Interviewer: The target is an N-acetyltransferase, or possibly one domain of it: MTTITYDTPTLADADALDAMAQESWRRTFAHGYTPADLHAYLAEAYGPTGKLRAHLADPAVTWRVARAEGRIVGYAKLVPPWLKEAGPDEAQLGQLYIDYDWHGRGIAQALMDWSIATARAGGARAMLLTVFEENTRAIRFYAKYGFVHIGDYPFPVGDKIDRDLIMKLDL

The starting design is an 81-residue minibinder: RRARDWRRRMPALFSPEEEQRLAGEFRRRLEALKADPGSEAAKQAALVAVFDLIEYIPYLQDEALREEIYRVRRELIDKLR

Backbone model:
Amino acid sequence: MTTITYDTPTLADADALDAMAQESWRRTFAHGYTPADLHAYLAEAYGPTGKLRAHLADPAVTWRVARAEGRIVGYAKLVPPWLKEAGPDEAQLGQLYIDYDWHGRGIAQALMDWSIATARAGGARAMLLTVFEENTRAIRFYAKYGFVHIGDYPFPVGDKIDRDLIMKLDL
Amino acid sequence: RRARDWRRRMPALFSPEEEQRLAGEFRRRLEALKADPGSEAAKQAALVAVFDLIEYIPYLQDEALREEIYRVRRELIDKLR
């Protein structure tokens, strides 16, 4: 039986988290951009000189990681809200990511439980997130937690517009 | 005591000089779109410029820059519809 542990990452985890964030971005955006544009964006946002290391040290960004077999297999982060729909005392779940081979192990549930508890401890009255409309697994998971669809966040990918749902949980 | 206000409590991540440079770079990346609003390459470059800064909006002290990022994003989406 594989043991899964949860804790707060440190700068020692920066390379692993950066790689996972880049992979998530690539899956979402790569078909909409040339390889050169994608590389330039990722090099600026991620990698050894990218923004992730500053964010990892930033006390306004709160992280939780799931670890198994000596590596990170999932993470969540609460971010200062950048959605215009977020009210002044509301939180934003910036990302909830589970390694593909680790789905179905209760990791998403543990990370979401932590996210909600952390937002409540900070005094948030609601938590917002976005999710691609075709990501039915994630939408069902969020709906089980009581998130409700409150609006849309049009998301340009190349010359197309994907529809992200803005979902909100009252706390 | 009032619930946490994430927007009001963001520390300054950037010095005024760093923020001025970010604003200049953002606006520079938009110049190709201004010169040729129908160019697909220029629209893609402008989208990348928006993606670089949108998650940093809570840290920006320059309200005009924040509103410009939102406005450019909206305009690019409108052109795609």

How does it sit?

Designer: Its first helix lies near target Pro80 and Gly123. The third runs across target Phe29, Tyr41, Trp82 and Phe155, while the fourth follows the target strands bearing Tyr153 and Ile161. All structures and outcomes here are computed, and none is confirmed by experiment. Each step is compared with the template, the best design so far.

Interviewer: What does R29S/F51L do?

Designer: Binder Arg29 forms a salt bridge with target Glu44, and Phe51 packs against target Phe29 and Phe155. Predicted binding is reduced, and the model cannot place the binder reliably. Losing either the charge pair or the ring could be responsible.

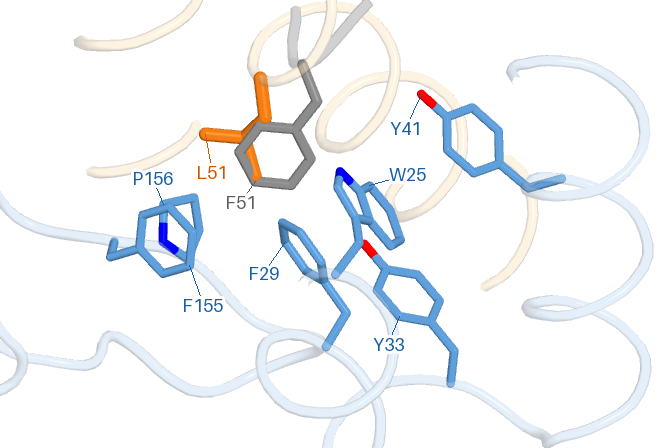
F51L near target Phe29 and Phe155, with the old side chain gray, the new one orange and target residues blue. Only one of the repeated predictions is pictured each time, with dashes for its possible hydrogen bonds; the discussion ignores those that don't recur across predictions.

Interviewer: And L47V/E67G?

Designer: Binder Leu47 rests on target Pro156, while Glu67 grazes target Lys84. Predicted binding is unchanged, so the template stays. Valine keeps the proline contact and adds target Phe29; the glycine apparently has little to lose.

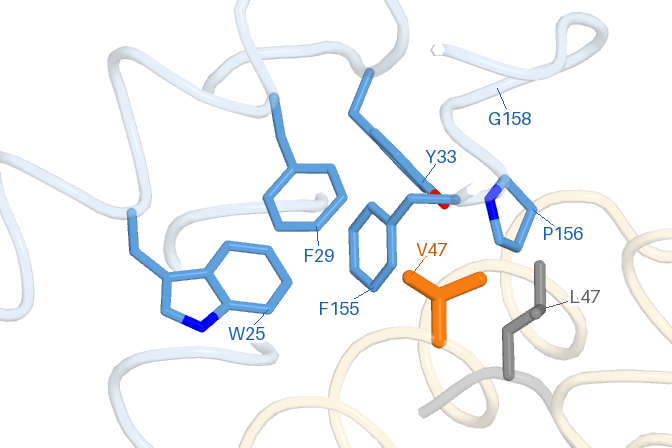
L47V beside target Phe29 and Pro156.

Interviewer: What about F51H, at that ring against target Phe29 and Phe155?

Designer: It comes out ahead in the prediction and becomes the template. His51 hydrogen-bonds to target Tyr153 and packs on it, Phe155 and Pro156. Histidine probably suits this patch by combining a flat ring with polar nitrogens.

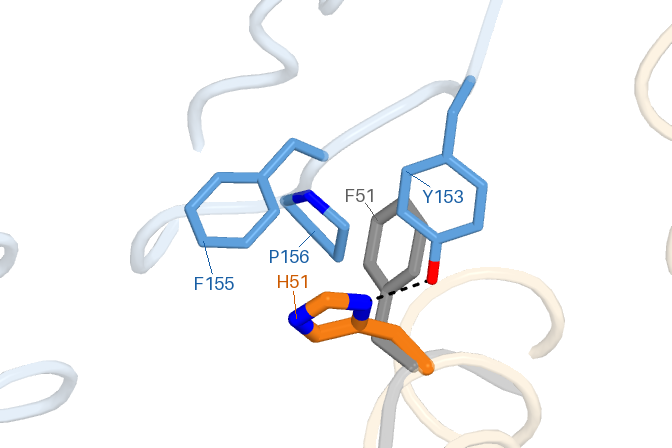
F51H with target Tyr153, Phe155 and Pro156, the old binder laid onto the new pose.

Interviewer: How does Q44R/V48K fare?

Designer: Binder Gln44 lies against target Ile161, and Val48 now against target Pro156. The result is expected to be a stronger binder, and both edits carry forward. Those contacts persist, and Lys48 adds a salt bridge to target Glu44. Lysine's long stem can pack while its tip pairs with the acid, though Arg44 may also contribute.

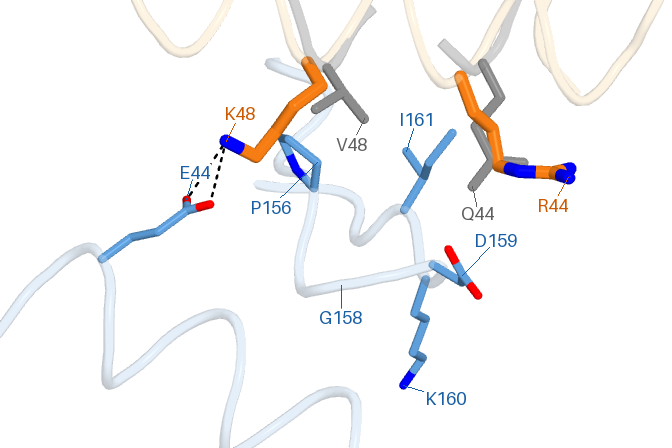
Q44R/V48K near target Glu44, Pro156 and Ile161.

Interviewer: What happens with M10F/E55Y?

Designer: Binder Met10 sits on target Ala60 and Pro80, and Glu55 on target Trp82. This version is predicted to bind worse. Tyr55 still meets the tryptophan, but Phe10 trades Pro80 for target Pro59 and the binder shifts. The added bulk may fit poorly.

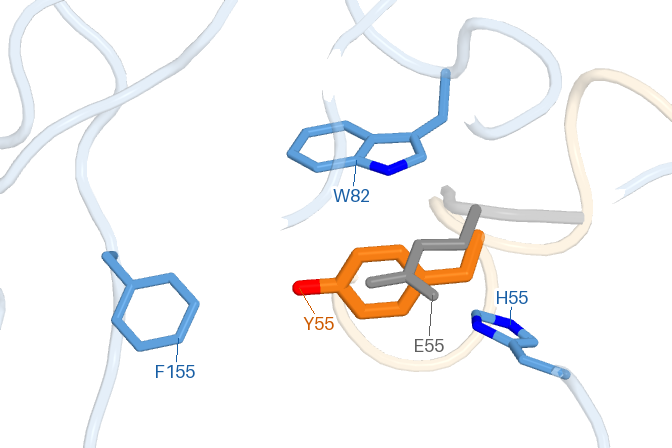
E55Y beside target His55, Trp82 and Phe155.

Interviewer: Binder Ala3 touches target Gly123. What of A3R?

Designer: The prediction is level with the template. Arginine finds no lasting partner, suggesting that this peripheral contact matters little.

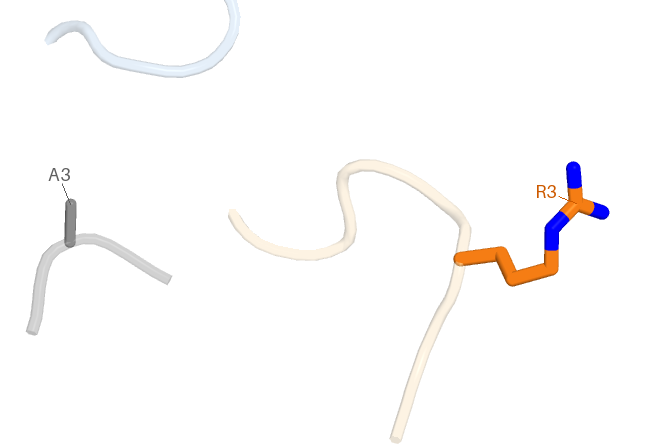
A3R, the old binder laid onto the new pose, with no target residue close enough to draw.

Interviewer: And Y59H/Y70I?

Designer: Binder Tyr59 hydrogen-bonds to target Asp58 and packs on it and Pro80. Tyr70 bonds to the backbone of target Trp82 and leans on Lys84. Predicted binding is sharply reduced. His59 keeps the hydrogen bond without the packing, Ile70 loses contact, and the pose moves. Each tyrosine plausibly needs both its ring and its hydroxyl's reach, but their effects aren't separated here.

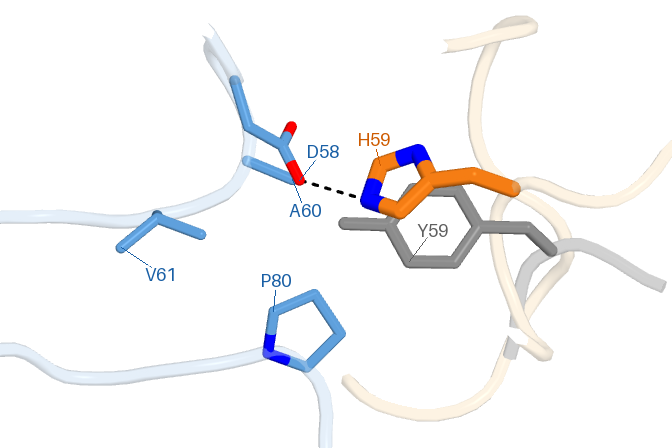
Y59H near target Asp58 and Pro80.

Interviewer: Suppose the edits are L47Y/Y59F.

Designer: Binder Leu47 now rests on target Pro154 and Ile161, with Tyr59 still at target Asp58. The design falls far behind in the prediction, with no dependable placement. Phenylalanine cannot hydrogen-bond to the aspartate, and Tyr47 may crowd its site; either could explain it.

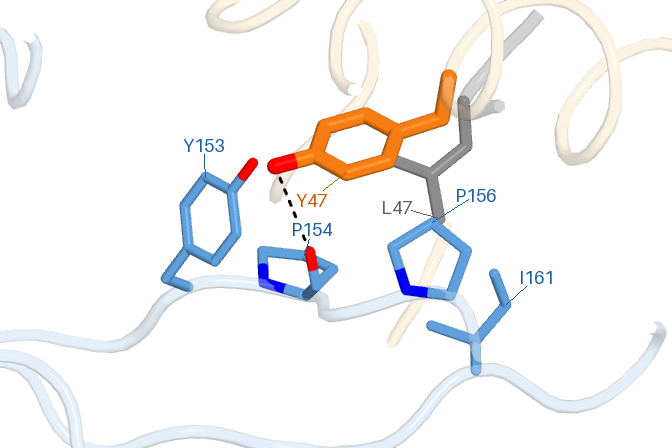
L47Y beside target Pro154 and Ile161.

Interviewer: What about A3V/M10A/K48V/R73K?

Designer: Binder Ala3, Met10 and Lys48 sit as described. Arg73 pairs with target Glu85, bonds to the Asp152 backbone and packs on Tyr153. The variant is expected to be a much weaker binder. Val3 and Ala10 only brush the target, while Val48 and Lys73 keep their packing but lose their polar links. Those losses may add up.

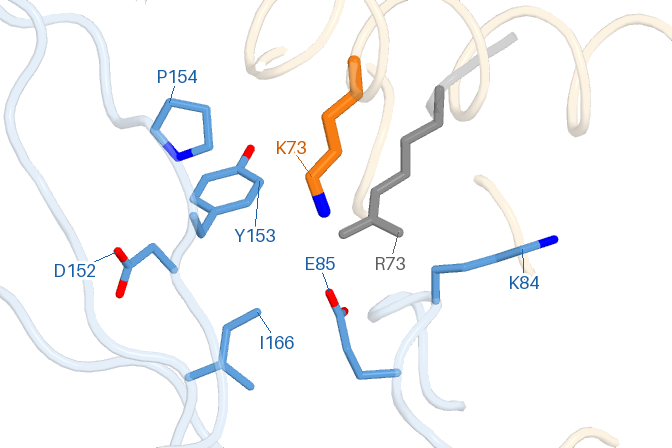
R73K near target Glu85, Asp152 and Tyr153.

Interviewer: And M10A/R73H, at two of the same positions?

Designer: Predicted binding holds about steady, and the template stays. Ala10 touches target Pro80, and His73 packs on target Tyr153. Arginine's polar links seem dispensable here, so the previous drop may owe more to other changes, such as losing binder Lys48.

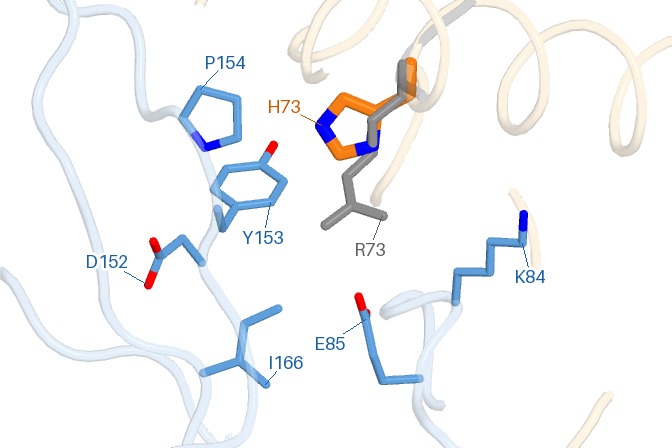
R73H near target Glu85, Asp152 and Tyr153.

Interviewer: How about M10I alone, where methionine meets target Ala60 and Pro80?

Designer: It is predicted to bind about as well. Isoleucine retains only Pro80, so modest nonpolar contact appears sufficient.

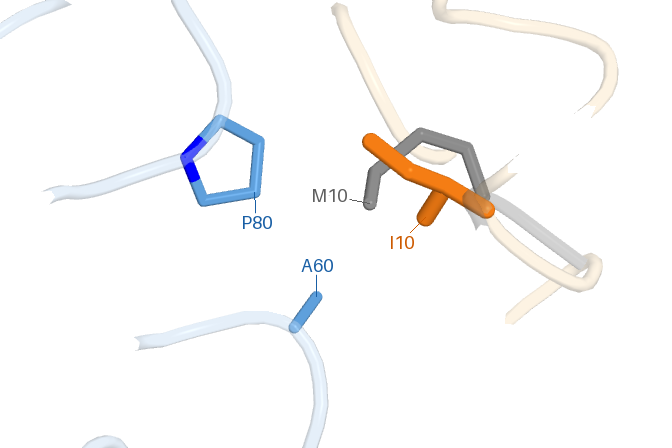
M10I beside target Ala60 and Pro80.

Interviewer: What does R2M/L47I/H51I/D52R give?

Designer: Binder Arg2 has no steady partner, Leu47 and His51 lie along the target's Tyr153 strand, and Asp52 is uncomfortably near the like-charged target Glu44. The design is predicted to bind far more weakly. Arg52 does pair with Glu44, but binder Lys48 switches to target Asp37, Ile47 moves to target Pro156, and Ile51 loses target Tyr153. Fixing the repulsion apparently cannot offset the other changes.

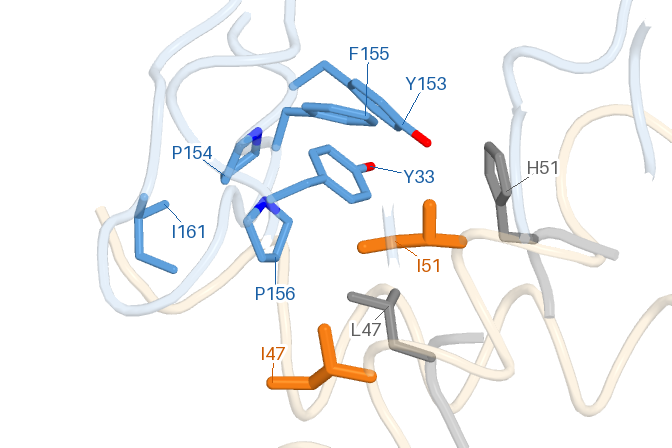
H51I/L47I near target Tyr153, Phe155, Pro156 and Ile161.

Interviewer: And A3S/M10Y/E55L/Y70D?

Designer: Binder Ala3 and Met10 touch target Gly123 and Pro80 respectively, while Glu55 and Tyr70 both engage target Trp82. Predicted binding drops steeply, and no reliable pose emerges. Disturbing both tryptophan partners is a plausible cause, as is the bulk of Tyr10.

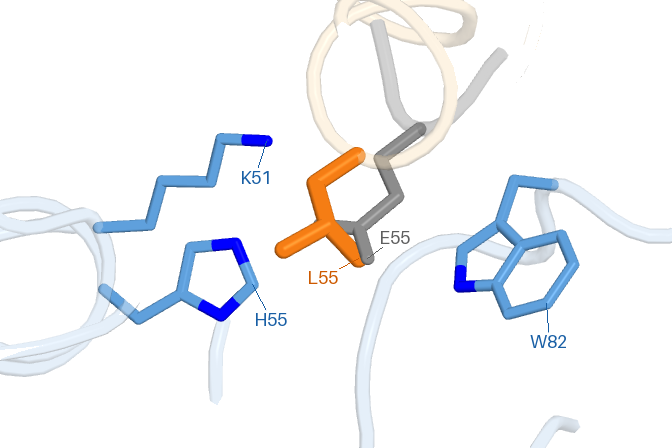
E55L beside target Lys51, His55 and Trp82.

Interviewer: What comes of I54V/Y59Q?

Designer: Binder Ile54 packs on target Trp82 and Tyr153, and Tyr59 on target Asp58 and Pro80. The pair is predicted to bind much worse. Val54 keeps only the tryptophan, and Gln59 makes no steady contact. Every replacement of Tyr59 so far accompanies a large drop, which suggests it matters, although none comes alone.

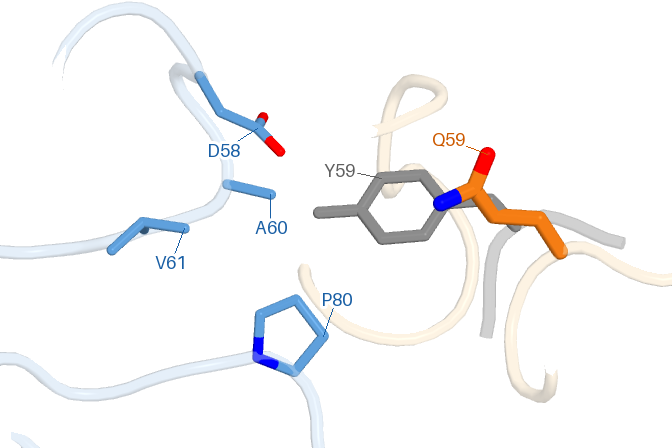
Y59Q near target Asp58 and Pro80.

Interviewer: Binder Lys48 pairs with target Glu44 and packs on Pro156. What about K48E?

Designer: Predicted binding is reduced. Glutamate keeps the packing but loses the salt bridge. This single edit points to charge: an acid is a poor neighbour for target Glu44.

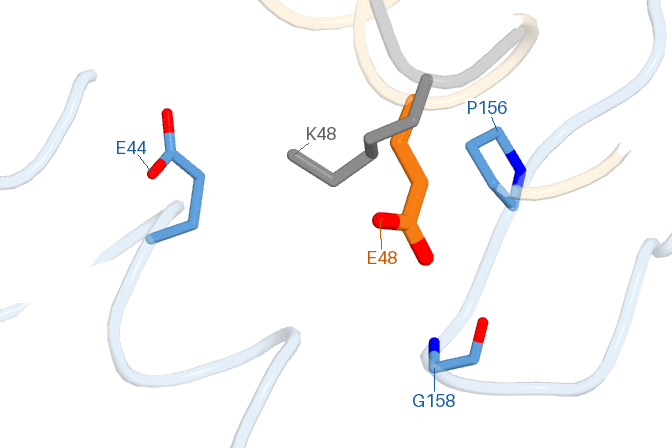
K48E beside target Glu44 and Pro156.

Interviewer: How does L13F/R73H/R74Q/L80M do?

Designer: Binder Leu13 and Arg74 have no stable target contacts, Arg73 engages target Glu85, Asp152 and Tyr153, and Leu80 touches target Ile161. The design is predicted to bind more tightly and becomes the template. Gln74 hydrogen-bonds to target Lys84, His73 and Met80 keep their packing, and Phe13 stays off the interface. A neutral acceptor should suit that lysine better than arginine does, but no edit can be credited individually.

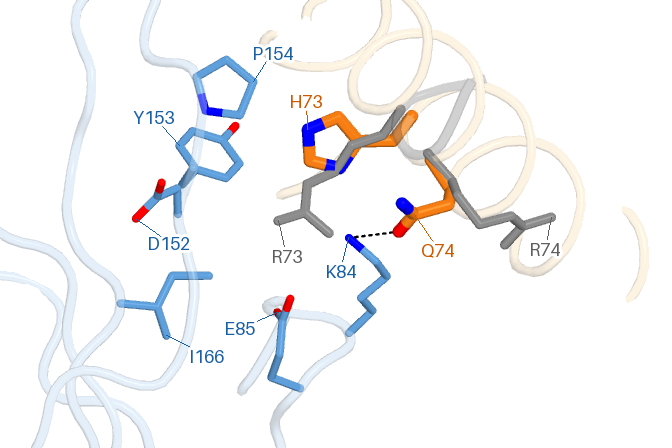
R73H/R74Q near target Lys84, Glu85 and Tyr153.

Interviewer: And E67D, where the binder's glutamate has no lasting partner?

Designer: Predicted binding is essentially unchanged. Aspartate finds none either, so the shorter acid presumably alters little.

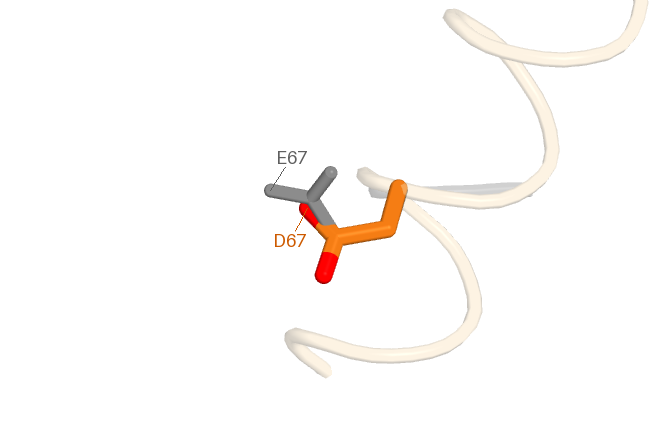
E67D, with no target residue close enough to draw.

Interviewer: What about R7M/R9I/I54V/Y70F?

Designer: Binder Arg7 pairs with target Asp89, Arg9 skims target Ala60, Ile54 rests on target Trp82, and Tyr70 bonds to that tryptophan's backbone. The variant comes out far behind in the prediction, and the pose shifts. Ile9 and Val54 keep similar contacts, but Met7 loses the salt bridge, and Phe70 retains only its packing on target Lys84. The missing polar anchors are the likely cause.

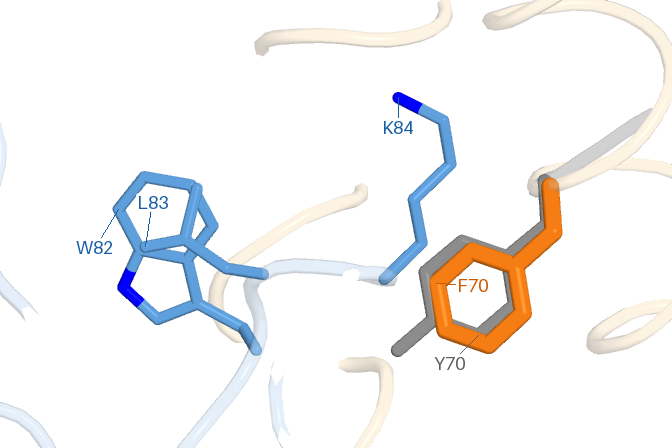
Y70F beside target Trp82, Leu83 and Lys84.

Interviewer: Which design is best overall?

Designer: The one carrying L13F/Q44R/V48K/F51H/R73H/R74Q/L80M, which has a confidently modelled interface and is predicted to bind far better than the start: RRARDWRRRMPAFFSPEEEQRLAGEFRRRLEALKADPGSEAAKRAALKAVHDLIEYIPYLQDEALREEIYRVHQELIDKMR

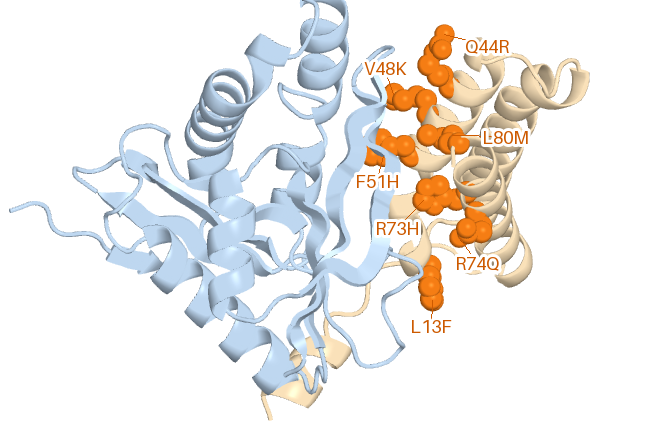
The final complex, target pale blue and binder pale orange, with side chains that differ from the start as orange spheres.

Interviewer: What does this target want from a binder?

Designer: The predictions favor side chains that both pack and make a polar link. Single edits give the clearest support to histidine at binder position 51, against target Tyr153, and to lysine over an acid at 48, facing target Glu44. Combined edits suggest keeping binder Tyr59 for target Asp58 and Pro80, Tyr70 for the target's Trp82 backbone, and Arg7 for target Asp89. They also favor a neutral acceptor at binder 74 for target Lys84.

Around these, the modelled interface uses aliphatic packing from binder positions 47, 54 and 80, with Glu55 against target Trp82. Binder positions 3 and 67 appear tolerant, as does 10 with nonaromatic, nonpolar side chains. The predictions argue against an acid at 48 and, less directly, against large rings at 10 or 47 and giving up either tyrosine's ring or hydroxyl.